The starting design is an antibody Fv whose heavy chain (HC) and light chain (LC) sit against the carrier domain of nonribosomal peptide synthetase 5 from Aspergillus fumigatus. Structures and binding effects here are a prediction model's presumably reasonable guesses, not measurements.

Target sequence: ERGLGAVESVRRGLSHVLRLPESQILPASSFRHLGGHSLAAVMLVSVLRRMGFGISVAEVLLLDTVENIAAAVVELS

Starting design: VH: QVQLQESGAEVMKPGASVKISCKATGYSISDHRMEWMKQRPGGGLEYIGEIDIEYDIIYYNEKFKGKATFTADTSSNTAYMQLSSLTSEDSAVYYCARLTWYDGYWGQGTTLTVSS VL: DIELTQSPATLSVTPGDSVSLSCRASQSIDDRLHWYQQKSHEPPRLLIKYASELESGIPSRFSGSGSGTDFTLSINSVETEDFGMYFCGQLLQLPLTFGGGTKLEIK

Structure prediction before any mutation:
């Protein structure tokens, strides 16, 4: 159960923000290589928060991959 | 069927404000972001910005900050764009659109003419 | 902002000809390029998504190719209903941007 909801939420959030099909967003996918940048990171943080996950813009940019971002989110209850 | 129906053509004087509406049918505007575009005669499309009610995000292209304001009324399933301090540079056709990675729906366009 | 440059500005052809329209991005956008058709007094209509995926209901004479910065829309055997404006657009980064268009007109 651990990480299954977070990875899917990050993939869904990136799909929304970057306008990509979820099938093109894999656990090893790089936020930057998918077209992510600081504005997209701000939007992703907002989307993830609405899904119940907290993470900072700095963490998104630093961690970069879907799996690393997903491992760092905090459930907001 | 998804459909975006915009308000009718407007003729306005410089300095006035106008509010263009975009009524969605076939889906809830709470579930998809909506983009706004400007197209001058014979010209290309300019992205004004977008409103995303689901995630509480509004983005304005820097070129249109202070010019355009987005609002929405979920009970009527209608989005609005207000254009302020109109000049002749604002004369154009304005579109609302729903542009996802899999589909793209556009309103029929609202022609705005700003003249003395 | 990501600039999209379309060429040529105008393409004059006879029905039955095959044509290619070019769109060039100022930086790599991978396959994140979409093509729209706009006929006079109508809103744009999506033709091709993700550089090469044909939108449902669009005739198979339309096709798209390219990746990175150079993209092509091809129309095999132009029909009279195909005349109009064609725009490329990118939905990868905000602000969304569109090319200046190529007008396909009858010779």
């Amino acid at each position: 159960e651990r990480g299954l909801g977070a990875v899917e939420s990050v993939r869904r959030g990136l799909s929304h923000v970057l306008r990509l099909p979820e099938s093109q967003i894999l656990p090893a996918s790089s936020f930057r290589h998918l077209g992510g940048h600081s504005l997209a990171a701000v939007m992703l943080v907002s989307v993830l928060r609405r899904m119940g996950f907290g993470i900072s813009v700095a963490e998104v940019l630093l961690l970069d991959t879907v799996e690393n971002i997903a491992a760092a989110v905090v459930e907001l209850s | 069927q998804v459909q975006l129906q915009e308000s009718g053509a407007e003729v306005m004087k410089p300095g006035a404000s106008v509010k263009i509406s975009c009524k969605a049918t076939g889906y809830s505007i709470s579930d998809h972001r909506m983009e706004w575009m400007k197209q001058r005669p014979g010209g290309g499309l300019e992205y004004i910005g977008e409103i995303d009610i689901e995630y509480d995000i509004i983005y304005y292209n820097e070129k249109f900050k202070g010019k355009a304001t987005f609002t929405a009324d979920t009970s009527s399933n209608t989005a609005y764009m207000q254009l302020s301090s109109l000049t002749s540079e604002d004369s154009a056709v304005y579109y609302c659109a729903r542009l996802t990675w899999y589909d793209g729906y556009w309103g029929q366009g609202t022609t705005l003419t700003v003249s003395s | 902002d990501i600039e999209l440059t379309q060429s040529p500005a105008t393409l004059s052809v006879t029905p039955g000809d095959s044509v290619s329209l070019s769109c060039r991005a100022s930086q790599s956008i991978d396959d994140r390029l979409h093509w729209y058709q706009q006929k006079s007094h109508e809103p744009p209509r999506l033709l091709i998504k993700y550089a090469s995926e044909l939108e449902s209901g669009i005739p198979s004479r339309f096709s798209g190719s390219g990746s990175g910065t150079d993209f092509t829309l091809s129309i095999n055997s132009v029909e009279t209903e195909d005349f109009g404006m064609y725009f490329c657009g990118q939905l990868l980064q905000l602000p969304l941007t569109f090319g200046g268009g190529t007008k396909l007109e009858i010779k």

Numbering runs sequentially along each chain, and residues without HC or LC belong to the target. Arg19, on a target loop, forms salt bridges with HC Glu35 and HC Glu50, with HC Trp101 packed alongside. The second HC binding loop lies across helical residues His16, Met43, Val47 and Arg50, while the LC reaches Leu18, Leu34 and Gly35. Each candidate is compared with the baseline, the best design so far.

What comes of swapping LC aspartate 30 to serine and LC glutamate 53 to threonine? The aspartate grazes His33, and the glutamate has no steady contact. Predicted binding is improved, and both swaps enter the baseline. Neither new residue holds a contact, so any benefit is probably indirect, perhaps from shedding negative charge.

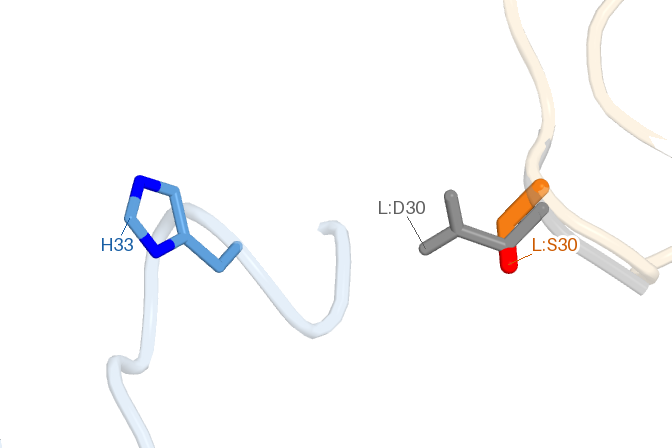
LC aspartate 30 to serine near His33, with the old side chain gray, the new one orange and the target blue. Each close-up shows one of several predicted models, with close polar atoms joined by dashes; some don't hold up in repeat predictions, and the text doesn't count them.

How does the baseline respond to HC aspartate 56 to phenylalanine, LC glutamate 55 to methionine and LC leucine 96 to phenylalanine? The aspartate brushes Arg50, the glutamate has no lasting contact, and the leucine packs against Arg19. The candidate scores below the baseline and is dropped. HC Phe56 rests on Arg50, LC Phe96 rests on Arg19, and LC Met55 stays free. LC Leu91 loses its packing on Arg19, possibly through crowding.

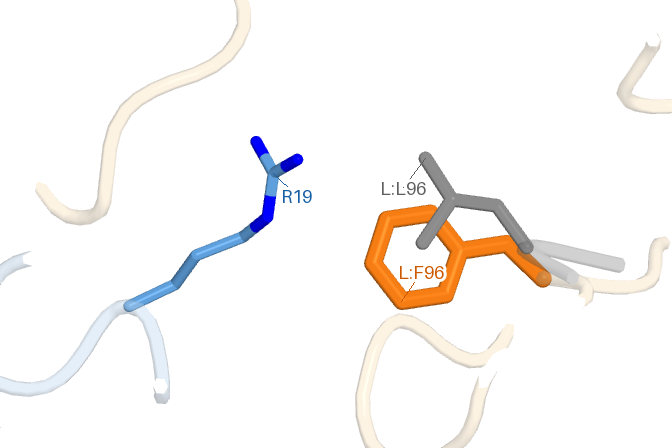
LC leucine 96 to phenylalanine beside Arg19.

What if HC aspartate 56 to phenylalanine and LC leucine 96 to phenylalanine come with HC glutamate 54 to lysine? The first two lie by Arg50 and Arg19, and the glutamate's backbone hydrogen-bonds to Arg50. Predicted binding is greatly reduced. The backbone bond survives, the rings pack as before, and LC Leu91 again loses its packing. A lysine near Arg50 could be repelled, but the contacts hardly explain so large a drop.

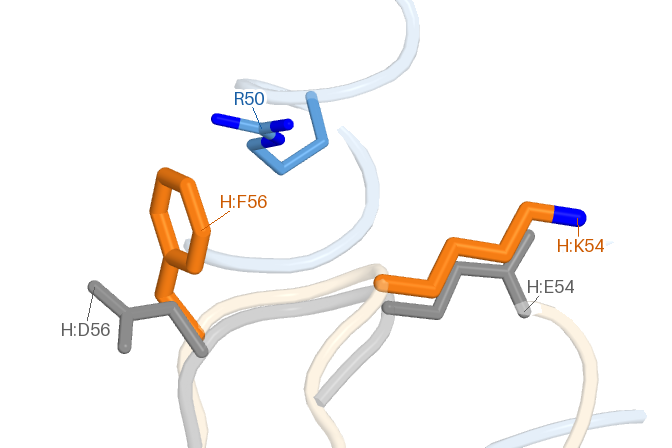
HC glutamate 54 to lysine and HC aspartate 56 to phenylalanine near Arg50.

How do HC arginine 33 to glutamine, HC glutamate 50 to tyrosine and LC arginine 32 to methionine fare? The HC arginine hydrogen-bonds to His16 and packs on it and Arg19, while the glutamate pairs with Arg19. The LC arginine bonds to the Leu18 and Leu34 backbones and touches Leu20. The modelled interface deteriorates sharply. The binder adopts another pose, with both new HC residues on Met43 and LC Met32 on His37, suggesting that the lost polar contacts set its orientation.

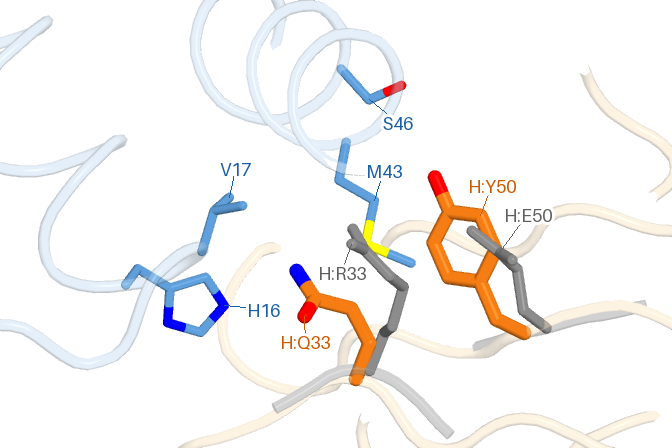
HC arginine 33 to glutamine and HC glutamate 50 to tyrosine, old and new binders overlaid, with His16, Val17, Met43 and Ser46.

What happens when HC glutamate 54 to lysine and HC aspartate 56 to phenylalanine accompany HC tyrosine 102 to glutamate? The acids lie by Arg50, and the tyrosine has no steady contact. This set is predicted to boost binding and becomes the baseline. HC Lys54 keeps the backbone bond and forms a salt bridge with Glu1, HC Phe56 packs on Arg50, and HC Glu102 makes no steady contact. The new charge pair may help, though the earlier loss with the same lysine and phenylalanine shows that context matters.

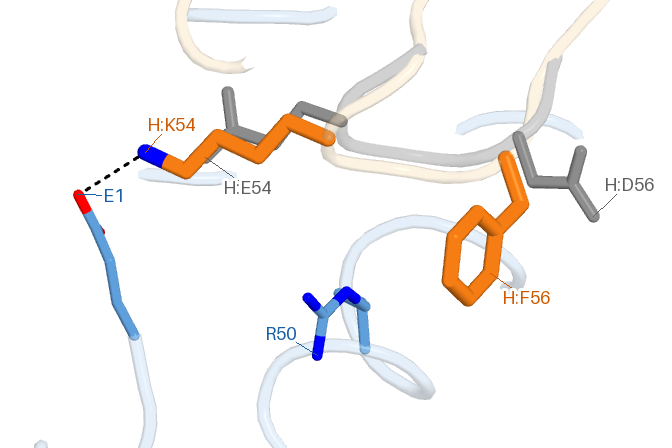
HC glutamate 54 to lysine and HC aspartate 56 to phenylalanine, with Glu1 and Arg50.

What follows from HC histidine 32 to tyrosine, HC methionine 34 to isoleucine, LC leucine 94 to methionine and LC leucine 96 to phenylalanine? Neither HC residue holds a contact; LC Leu94 covers Leu39 and Met43, and LC Leu96 meets Arg19. The modelled interface improves, and all four swaps carry forward. Each keeps its predecessor's partners or lack of them, while LC Leu91 loses packing on Arg19 and LC Gln93 on His37. The contacts leave the gain unexplained, but LC Phe96 can evidently be accommodated.

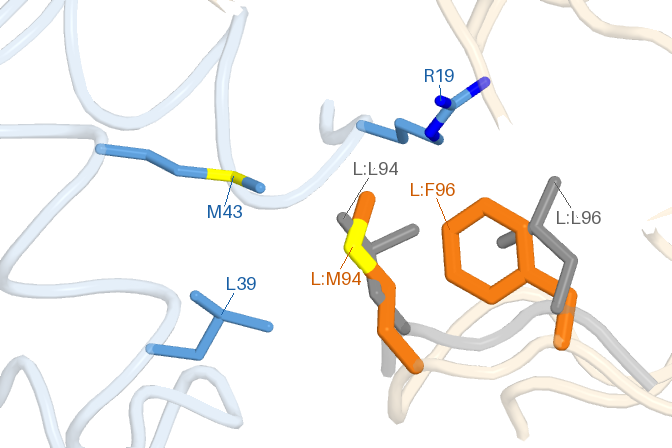
LC leucine 94 to methionine and LC leucine 96 to phenylalanine, with Arg19, Leu39 and Met43.

Where do HC isoleucine 57 to valine, HC leucine 99 to tryptophan and LC leucine 92 to isoleucine lead? The original residues respectively pack on Met43 and Ser46, bond to Arg19 through the backbone, and rest on Gly35. The candidate scores far below the baseline. HC Val57 no longer reaches Ser46, HC Trp99 only skims Arg19, and LC Ile92 retains Gly35. Losing the backbone bond may outweigh the packing gained by HC Tyr55 on Met51 and HC Tyr59 on Met43.

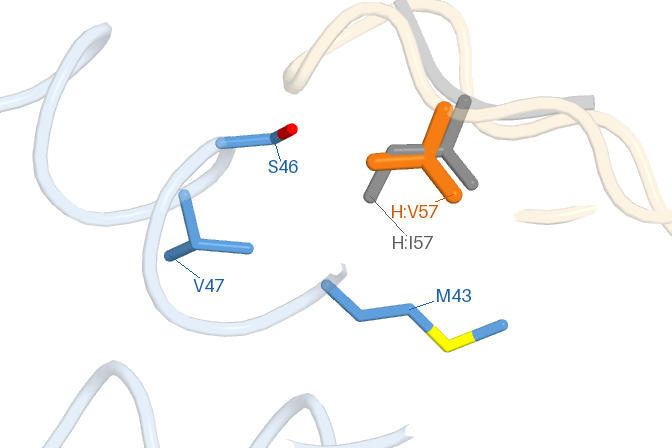
HC isoleucine 57 to valine, with Met43, Ser46 and Val47.

What is the effect of HC arginine 33 to lysine, HC lysine 54 to arginine and HC phenylalanine 56 to aspartate? The arginine engages His16 and Arg19, the lysine now only grazes Glu1 and Arg50, and the ring lies on Arg50. Predicted binding is much reduced. HC Lys33 still bonds to the His16 backbone but loses the side-chain bond and Arg19 packing. HC Arg54 bonds to Arg50 through its backbone, while HC Asp56 scarcely reaches it. Positive charge alone may not replace arginine's flat, hydrogen-bonding tip.

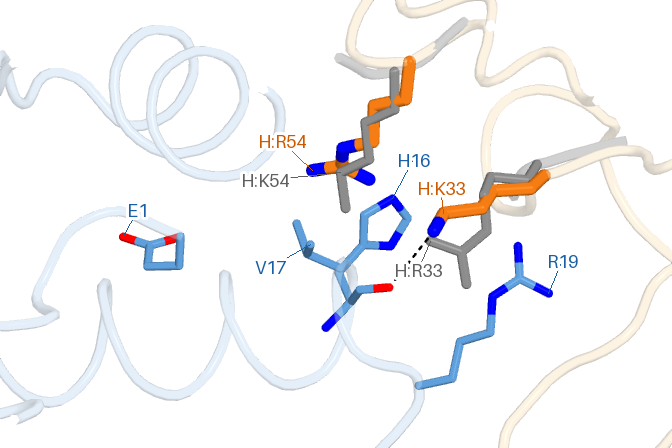
HC arginine 33 to lysine and HC lysine 54 to arginine, with Glu1, His16, Val17 and Arg19.

What about HC arginine 33 to alanine, HC isoleucine 57 to glutamine and LC arginine 32 to valine? The arginines bond to the backbone at His16, Leu18 and Leu34, and the isoleucine covers Met43 and Ser46. These swaps are predicted to diminish binding severely. No reliable pose emerges, plausibly because alanine and valine cannot supply those hydrogen bonds.

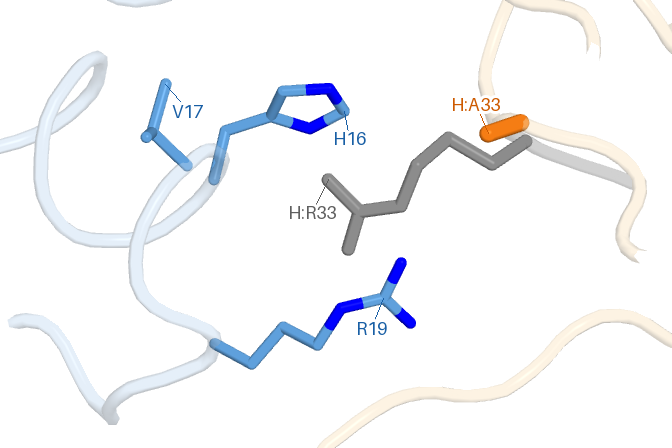
HC arginine 33 to alanine, overlaid on the baseline, with His16, Val17 and Arg19.

How does a candidate with HC arginine 33 to histidine, HC aspartate 52 to isoleucine and LC leucine 92 to isoleucine compare? Both HC residues hydrogen-bond to His16, and the leucine touches Gly35. It scores well below the baseline. Its placement is uncertain, perhaps because histidine lacks arginine's reach and isoleucine's side chain cannot hydrogen-bond.

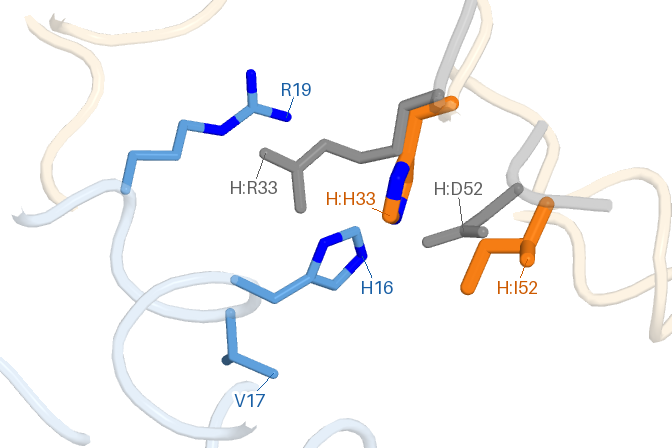
HC arginine 33 to histidine and HC aspartate 52 to isoleucine, overlaid on the baseline, with His16, Val17 and Arg19.

What results from HC arginine 33 to asparagine, HC glutamate 50 to aspartate, HC tyrosine 55 to tryptophan and HC leucine 99 to glutamine? The tyrosine spans His16, Val47 and Arg50, and the others all contact Arg19. The modelled interface deteriorates badly, with no dependable pose. Asparagine and aspartate remain polar but may be too short for the original bonds.

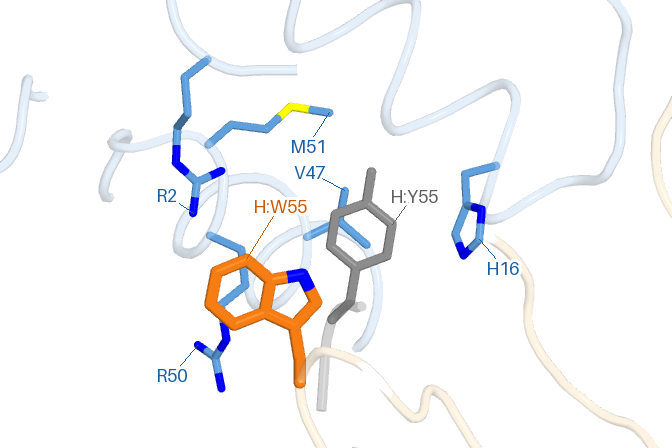
HC tyrosine 55 to tryptophan, overlaid on the baseline, with Arg2, His16, Val47, Arg50 and Met51.

What does pairing HC arginine 33 to histidine with LC tyrosine 50 to tryptophan do? The arginine bonds to His16 and the tyrosine to the Arg19 backbone. Predicted binding falls steeply. The binder cannot be placed with confidence; tryptophan lacks the hydroxyl, so both chains may lose their hold on this stretch.

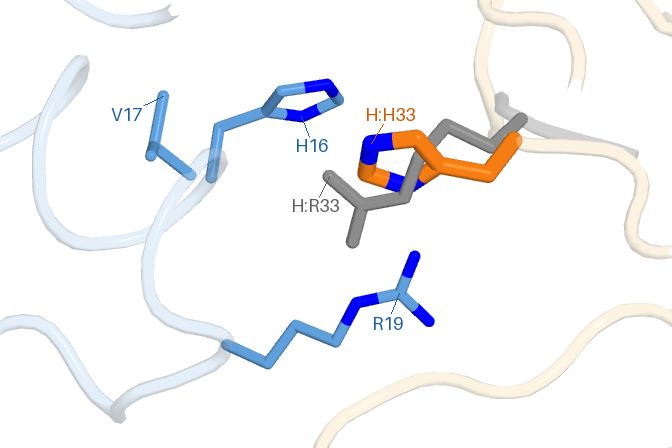
HC arginine 33 to histidine, with His16, Val17 and Arg19.

How do HC glutamate 50 to aspartate, HC phenylalanine 56 to methionine, HC tyrosine 59 to lysine and LC leucine 92 to phenylalanine play out? The originals contact Arg19, Arg50, Leu39 and Gly35, respectively. The candidate scores far below the baseline. The pose is unresolved even with HC Arg33 intact. A shortened acid and a charge beside nonpolar Leu39 are both possible causes.

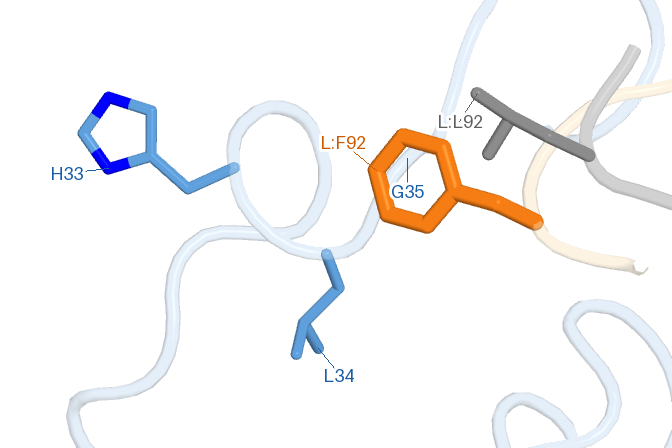
LC leucine 92 to phenylalanine, with His33, Leu34 and Gly35.

What comes of HC arginine 33 to asparagine, HC tyrosine 55 to phenylalanine, LC tyrosine 50 to glutamine and LC leucine 91 to tryptophan? Both HC residues contact His16, the LC tyrosine bonds to the Arg19 backbone, and the leucine brushes Arg19. Predicted binding is heavily reduced, and no trustworthy pose appears. Shorter hydrogen-bond donors or added bulk near Arg19 could be responsible.

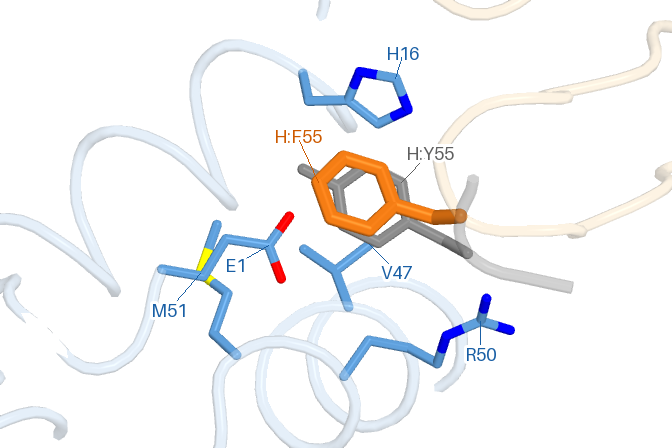
HC tyrosine 55 to phenylalanine, with Glu1, His16, Val47, Arg50 and Met51.

What happens with LC arginine 32 to isoleucine and LC tyrosine 50 to phenylalanine? The originals bond to the backbone of Leu18, Leu34 and Arg19. The pair is predicted to diminish binding greatly. The pose shifts: LC Ile32 holds no contact, LC Phe50 packs on Leu20, and HC Ile57 leaves Met43. Both swaps remove hydrogen-bond donors, and nonpolar packing appears to be a poor substitute.

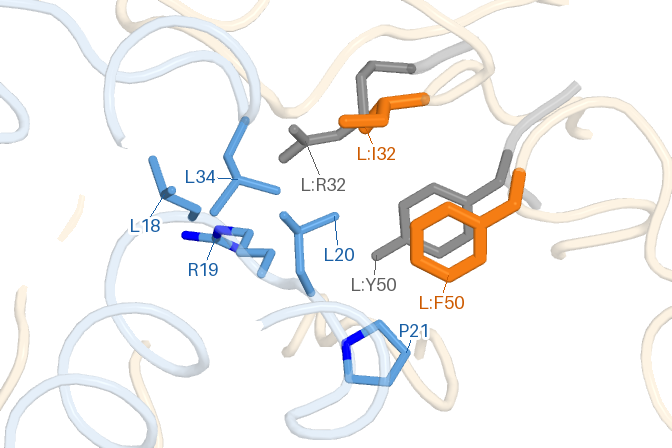
LC arginine 32 to isoleucine and LC tyrosine 50 to phenylalanine, with Leu18, Arg19, Leu20, Pro21 and Leu34.

What is the result of HC aspartate 52 to tryptophan, HC lysine 54 to arginine, LC leucine 92 to threonine and LC phenylalanine 96 to isoleucine? The aspartate bonds to His16, the lysine skims Glu1 and Arg50, and the LC residues pack on Gly35 and Arg19. The modelled interface deteriorates markedly. HC Trp52 covers His16, Val17 and Val47, apparently displacing HC Arg33 and HC Tyr55 from contacts with His16. HC Arg54 meets the like charge of Arg50, and LC Ile96 hardly reaches Arg19. New bonds, including LC Thr92 to the Leu18 backbone, seem not to compensate.

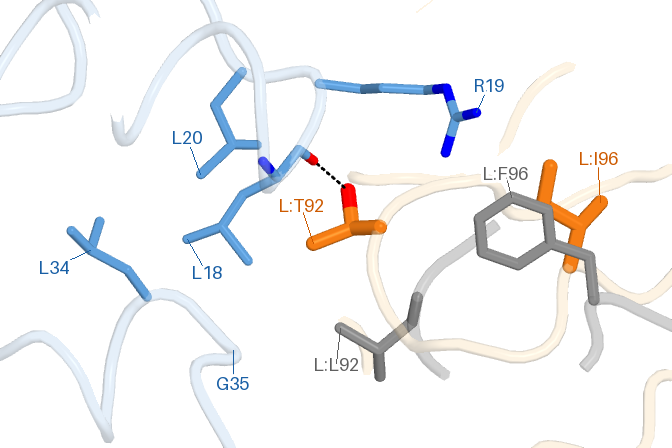
LC leucine 92 to threonine and LC phenylalanine 96 to isoleucine, with Leu18, Arg19, Leu20, Leu34 and Gly35.

How do HC aspartate 52 to serine, LC leucine 91 to glycine and LC phenylalanine 96 to tyrosine fare? The aspartate bonds to His16, while the leucine grazes Arg19 and the ring packs on it. Predicted binding is far lower. LC Tyr96 adds a bond to Arg19 and HC Tyr55 a backbone bond to Ser46, but HC Ser52 only brushes His16 and LC Gly91 touches nothing. HC Trp101 and HC Ile57 lose packing on Arg19 and Ser46, suggesting a looser fit.

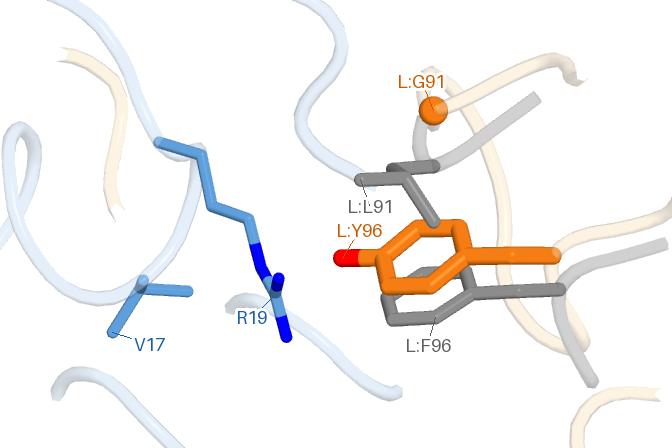
LC phenylalanine 96 to tyrosine and LC leucine 91 to glycine, with Val17 and Arg19.

The best design overall carries HC Tyr32, HC Ile34, HC Lys54, HC Phe56, HC Glu102, LC Ser30, LC Thr53, LC Met94 and LC Phe96. It scores far above the start, with a confidently predicted interface.

Final design: VH: QVQLQESGAEVMKPGASVKISCKATGYSISDYRIEWMKQRPGGGLEYIGEIDIKYFIIYYNEKFKGKATFTADTSSNTAYMQLSSLTSEDSAVYYCARLTWEDGYWGQGTTLTVSS VL: DIELTQSPATLSVTPGDSVSLSCRASQSISDRLHWYQQKSHEPPRLLIKYASTLESGIPSRFSGSGSGTDFTLSINSVETEDFGMYFCGQLLQMPFTFGGGTKLEIK

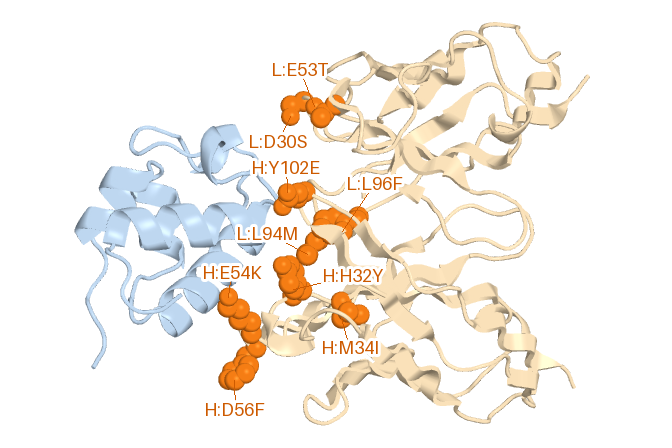
The whole final complex, target pale blue and binder pale orange, with side chains that differ from the start as orange spheres.

The predictions favor enclosing Arg19 with long acids at HC 35 and HC 50, aromatic packing from HC Trp101 and LC Phe96, and a backbone bond from HC Leu99. They favor arginine at HC 33 and aspartate at HC 52 for His16, with LC Arg32 and LC Tyr50 donating hydrogen bonds to exposed target backbone. The helical surface suits aromatic rings at HC 55, HC 56 and HC 59 and aliphatic side chains at HC 57 and LC 94, while LC Leu92 covers Gly35.

Because swaps came in groups, these preferences are inferences. The predicted gains came with peripheral or conservative changes that left the polar core intact. The predictions argue against shortening its side chains, trading its hydrogen bonds for nonpolar packing, or crowding His16 and Arg19 with additional tryptophans.